# Fitting an antibody to an archaeal glycine cleavage H protein

How does an antibody grip a surface where charged and greasy side chains lie side by side? Covering a hydrocarbon is usually favorable, but covering a charge strips away water that something must replace. This site on a probable glycine cleavage system H protein from Archaea poses that problem.

Target sequence: MVAEDYEIPEGLYYSEEHEWVKVEDNLARVGITDYAQDQLGDVVYADLPEPGDKVKQTTEEKSEEMELGAVESIKAVSSVYSPLSGEVKEVNDDLEDQPELVNTDPYTGGWICVIDPEDLDSELENLMDAKAYADFLESEE

Starting antibody Fv: VH: QVQLQQSGPELEKPGASVKISCKASGYTFKSYTMNWVKQSHGKSLEWIGLILPRSGYTSYNQKFRGKATLTVDKSSSTAYMDLLSLTSEDSAVYFCARLDGDYLSLDYWGSGTPVTVSS VL: DIELTQSPAIMSASPGEKVTMTCSASSSEAYLHWYQQKSGTSPKRWIYDASKLESGVPGRFSGSGSGNSYSLTISSVEAEDDATYYCQQSYQLPMTFGSGTKVEIK

Every structure and binding effect described here is inferred by computation, not observed in an experiment. Residues are numbered sequentially along each chain, without a standard antibody scheme, and antibody residues are marked VH or VL.

The target's strands present V44, Y45, D47, A70, E72 and V77, and its loops add E67, S73, I74 and K75. In the starting model, VH T33 in CDR-H1 hydrogen-bonds to the backbone of target I74, while CDR-H2 supplies the other main contacts.

## CDR-H2 and the target's strands

Step 1. I'm tempted to drop VH L52S with VH S55K from the panel. Would that mean missing a better binder?

Result: No, drop it; predicted binding declines. In CDR-H2, VH L52 rests against target E72, while VH S55 hydrogen-bonds to that glutamate and lies against target Y45. The variant cannot be placed reliably on the target, so its contacts are unknown. Lysine near an acid sounds attractive, but it may fit poorly where a short hydroxyl sat.

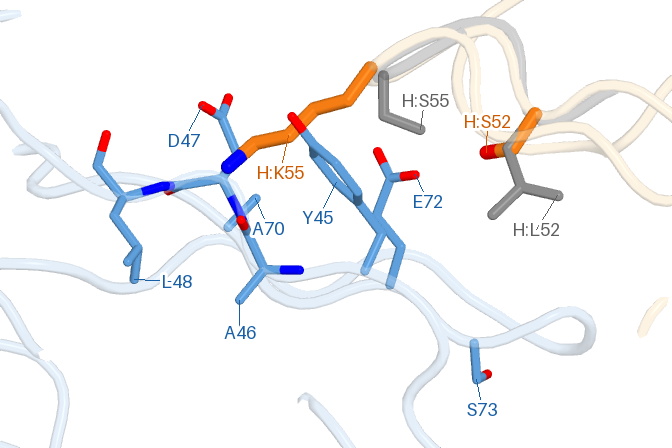
VH S55K and L52S are overlaid on the earlier pose near target Y45, D47 and E72, with old side chains gray, new ones orange and target residues blue. Here and below, any dashes link polar atoms that lie close in one sampled model; the text follows the consensus of the predictions, so the two can differ.

Step 2. Judge the variant with VH R54S and VH G101Q: does binding to the target drop?

Result: Yes, it is predicted to drop. VH R54 in CDR-H2 lies against target E72 and V77, and VH G101 in CDR-H3 grazes target K75. No dependable bound structure emerges after the mutations. Serine may lack the necessary reach, or glutamine may crowd a loop that relies on glycine.

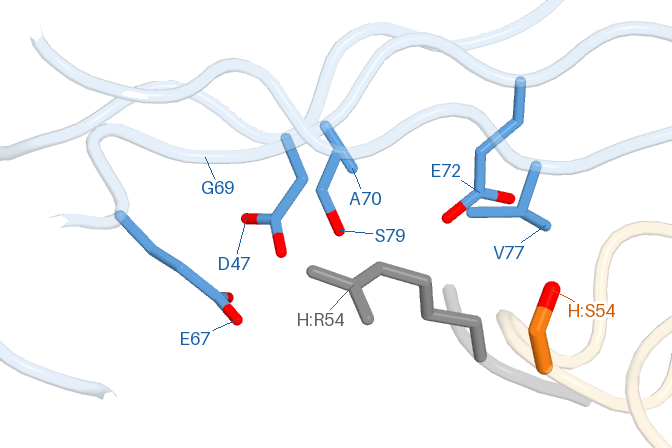
VH R54S is shown with target D47, E72 and V77.

Step 3. In which direction do VH R54G and VH S55I shift affinity for the target?

Result: Downward; predicted affinity falls, and the start remains the best design so far. Glycine removes the side chain that met target E72 and V77, and isoleucine has no hydroxyl to offer E72. Either loss could matter, and the variant's placement is too uncertain to tell.

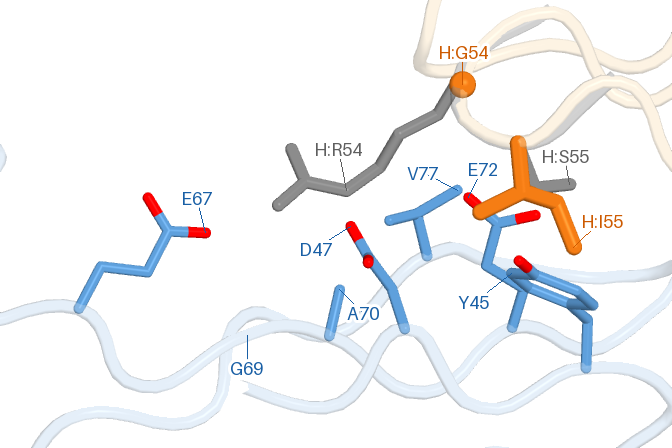
VH R54G and S55I are overlaid on the earlier pose near target Y45, E72 and V77.

Step 4. Suppose I leave out VH R54Y. Would I miss a better binder?

Result: Yes, keep it; it is predicted to bind better and becomes the best design so far. Tyrosine retains the contacts with target E72 and V77, extends to Y45, D47 and A70, and hydrogen-bonds to D47. It plausibly suits this mixed patch because its ring covers nonpolar surface while its hydroxyl can partner an acid.

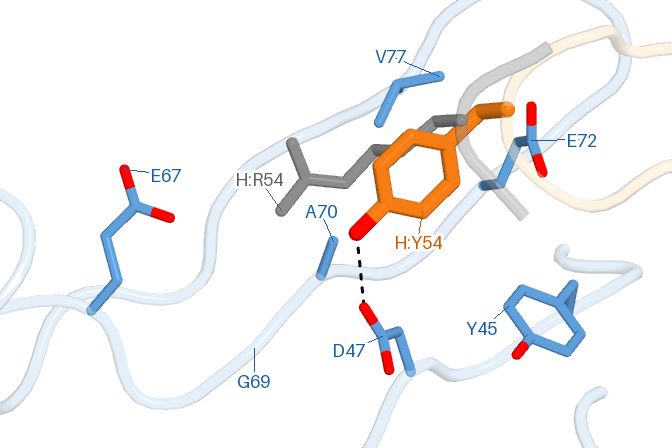
VH R54Y is shown among target Y45, D47, A70, E72 and V77.

## Target I74 and the neighboring strands

Step 5. Judge VH T33S together with VH Y54N: does binding drop?

Result: Yes, computed binding drops steeply. VH T33 holds the backbone of target I74, and VH Y54 spreads across the strands. The variant has no trustworthy pose. Serine keeps a hydroxyl but loses a methyl, and asparagine cannot cover what a ring does, so lost packing is a reasonable guess.

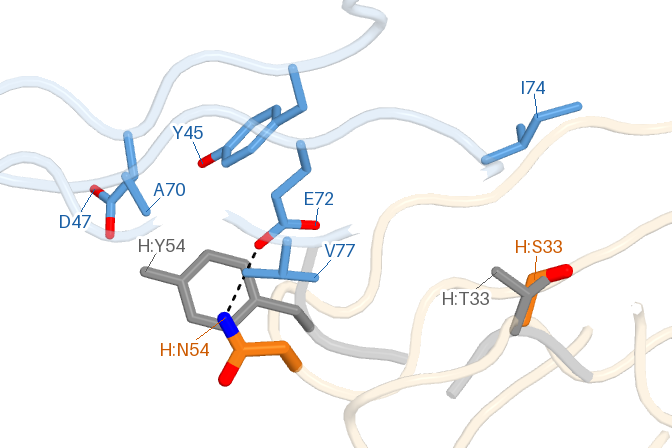
VH Y54N and T33S are shown with target D47, E72, I74 and V77.

Step 6. Which way do VH L50Y and VH S55R move affinity?

Result: Downward; expected affinity falls a long way. VH L50 in CDR-H2 meets target I74, a natural pairing of hydrocarbons, and VH S55 bonds to target E72. Both replacements are bulkier and may crowd these contacts, though the model settles on no arrangement that could confirm it.

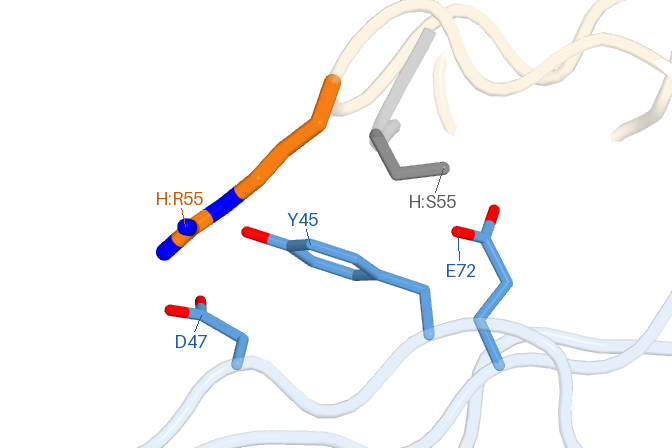
VH S55R is overlaid on the earlier pose beside target Y45, D47 and E72.

Step 7. I'm tempted to drop VH S55F with VH G101Q. Would a better binder slip away?

Result: No, drop it; predicted binding declines sharply. Phenylalanine could in principle stack on target Y45, but it gives up serine's hydrogen bond to target E72, and no convincing complex results. Glutamine again replaces the glycine near target K75, so the blame cannot be divided.

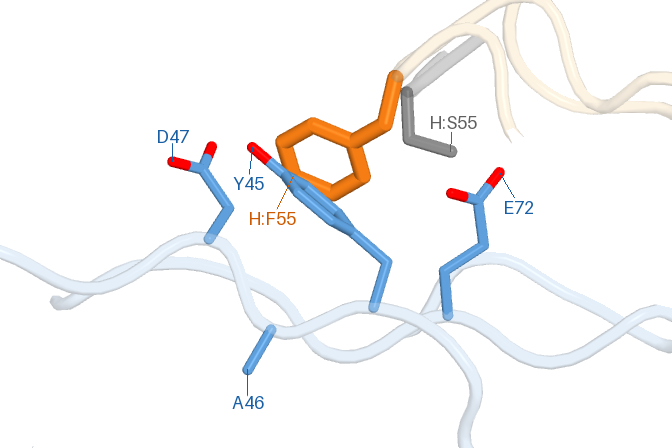
VH S55F is overlaid on the earlier pose near target Y45, D47 and E72.

Step 8. Consider VH T33N with VH Y54V: does binding drop?

Result: Yes, modelled binding is far weaker. Valine cannot reproduce tyrosine's hydrogen bond to target D47, and asparagine may present its polar group at the wrong distance from the backbone of target I74. Both are inferences from the earlier contacts, since the new ones are unresolved.

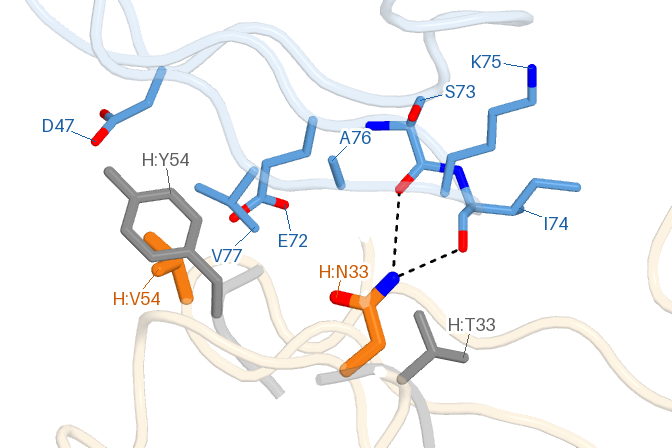
VH Y54V and T33N are shown with target D47, E72, I74 and V77.

Step 9. In which direction do VH L52M and VH L99I shift affinity?

Result: Downward, and by a large predicted margin. In the best design so far, VH L52 touches target E72 and I74, while VH L99 in CDR-H3 only brushes I74. Both mutations conserve hydrophobicity, yet the variant finds no reliable seat. Side-chain shape may matter, but the contacts do not explain so large a loss.

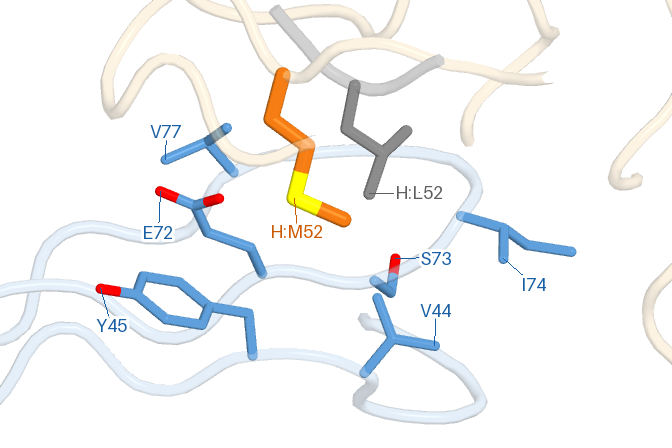
VH L52M is shown near target Y45, E72 and I74.

## The rim of the interface

Step 10. Would dropping VH K30T from the panel mean missing a better binder?

Result: No, it is predicted to bind about the same, so it is not adopted. Lysine and threonine at this CDR-H1 position both merely skim target V77. A backbone hydrogen bond appears between VH S55 and target E72, without evident benefit.

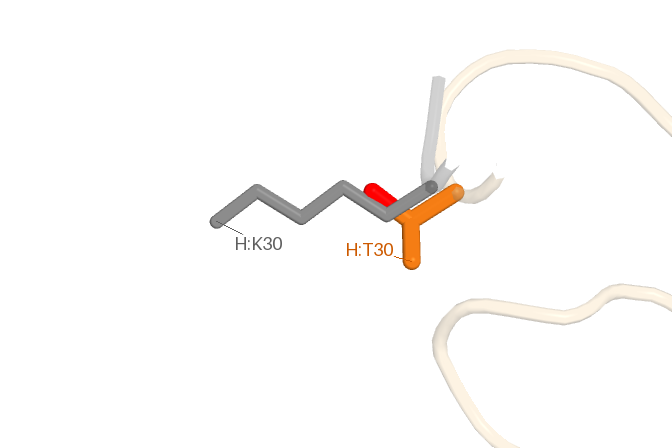
VH K30T is shown with no target residue close enough to draw.

Step 11. Judge VH Y57T with VH L104W: does binding drop?

Result: Yes, predicted binding drops heavily. VH Y57 in CDR-H2 covers target V44, and VH L104 in CDR-H3 leans on target K75, whose long hydrocarbon stem can suit a leucine. The new geometry is uncertain, but threonine may leave the valine exposed, and tryptophan may be too large beside the lysine.

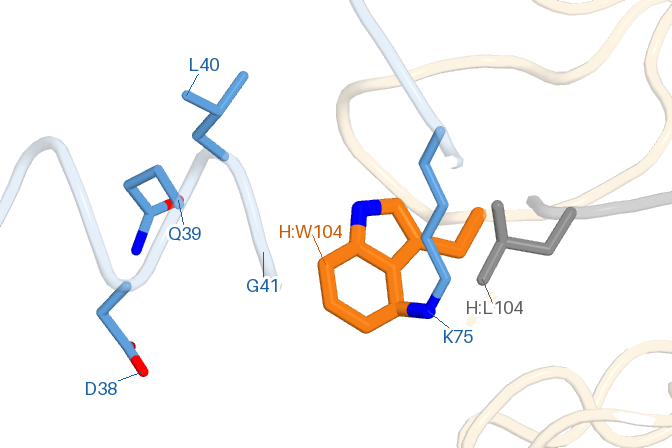
VH L104W is shown with target D38, Q39, L40, G41 and K75.

Step 12. Which way does affinity move when VH K30T is paired with VL M95Y?

Result: Upward; predicted affinity rises, and both mutations join VH Y54 in the best design so far. VH T30 just skims target V77, as lysine did. In CDR-L3, VL M95 has no lasting target contact, whereas tyrosine lightly reaches target I74. Since VH K30T alone changes little, the gain probably comes from VL M95Y or the combination, although so faint a contact hardly explains it.

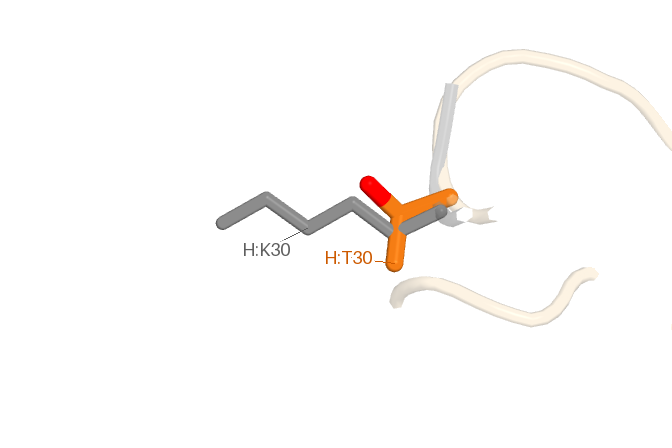
VH K30T appears in close-up, with no target residue near enough to be included.

## Around the acids D47 and E72

Step 13. I'm tempted to drop VH Y54R with VL Y91K. Would I miss a better binder?

Result: Yes, keep it; computed binding improves, and both mutations carry forward. The restored VH R54 gives up tyrosine's contacts with target A70 and V77 but forms salt bridges with D47 and E72. VL position 91, in CDR-L3, makes no persistent contact before or after. Elsewhere, VL L93 settles against target I74, and VH L52 loses its contact with target E72.

Arginine lacks these salt bridges in the starting model, and tyrosine outperforms it in step 4. Its value therefore seems to depend on the surrounding sequence, and neither mutation here can take sole credit.

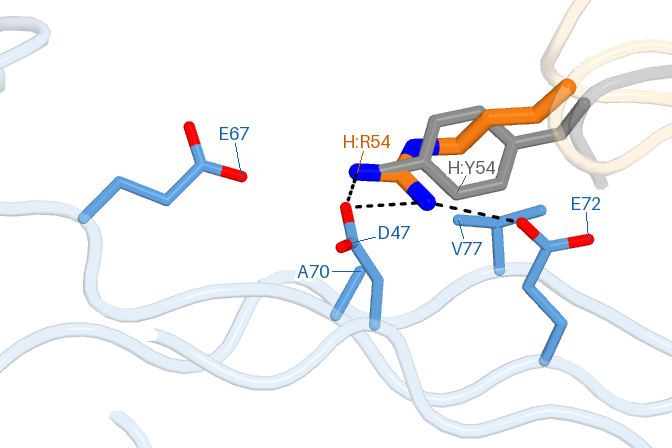
VH Y54R is shown with target D47, A70, E72 and V77.

Step 14. Judge VH R54W with VH Y57E: does binding drop?

Result: Yes, it is predicted to drop greatly, and the variant is set aside. Tryptophan cannot form arginine's salt bridges to target D47 and E72. Glutamate replaces the ring on target V44 with a negative charge near an already acidic patch. Either could be costly, but there is no credible pose to check.

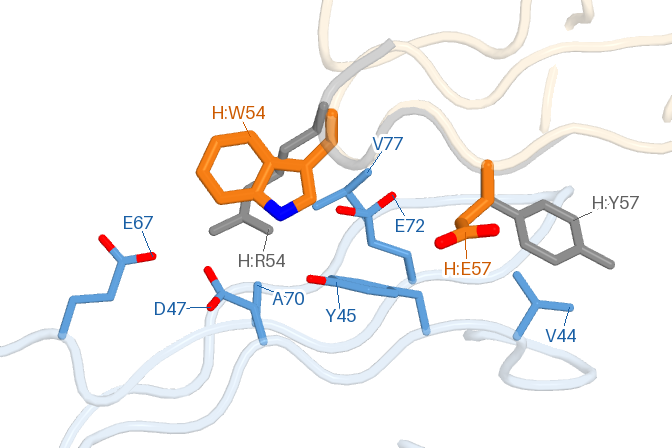
VH R54W and Y57E are overlaid on the earlier pose near target V44, D47 and E72.

## The whole interface

The best design overall comes from step 13: VH: QVQLQQSGPELEKPGASVKISCKASGYTFTSYTMNWVKQSHGKSLEWIGLILPRSGYTSYNQKFRGKATLTVDKSSSTAYMDLLSLTSEDSAVYFCARLDGDYLSLDYWGSGTPVTVSS VL: DIELTQSPAIMSASPGEKVTMTCSASSSEAYLHWYQQKSGTSPKRWIYDASKLESGVPGRFSGSGSGNSYSLTISSVEAEDDATYYCQQSKQLPYTFGSGTKVEIK

It is predicted to bind far better than the start, with a confidently modelled interface. Its net mutations are VH K30T, VL Y91K and VL M95Y. None makes a substantial target contact, which suggests that the benefit is indirect, perhaps through the positioning of other residues.

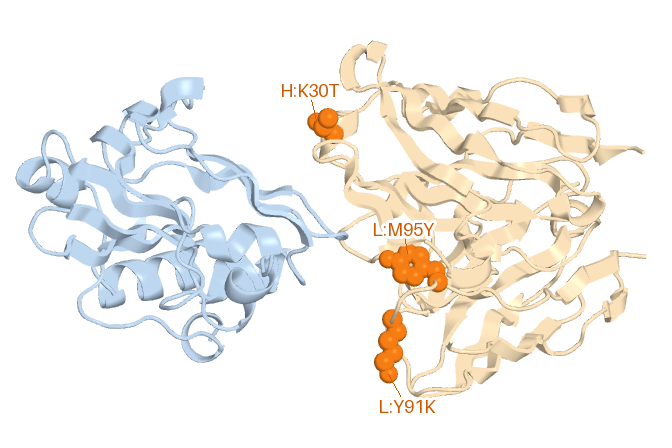
The final complex is shown with the target pale blue, the antibody pale orange and the side chains that differ from the start as orange spheres.

What does this target want? The predictions favor surrounding target I74 with leucines, at VH 50, 52 and 99 and VL 93, while VH T33 hydrogen-bonds to its backbone. They also favor keeping VH Y57 on target V44 and VH L104 on target K75, with VL K91 and Y95 in CDR-L3.

At the acids, they favor a VH 54 side chain with both reach and a polar tip: tyrosine bonding to target D47 or, in the final sequence, arginine bridging D47 and E72. Beside it, the small VH S55 fits against target Y45 and bonds to E72.

The predictions discourage shortening VH 54, enlarging VH 55, replacing VH T33 or Y57, and reshaping the contacting VH leucines. Those mutations all come in pairs, as does the unfavorable tryptophan at VH 54, so each warning is firmer for the combination than for any single position.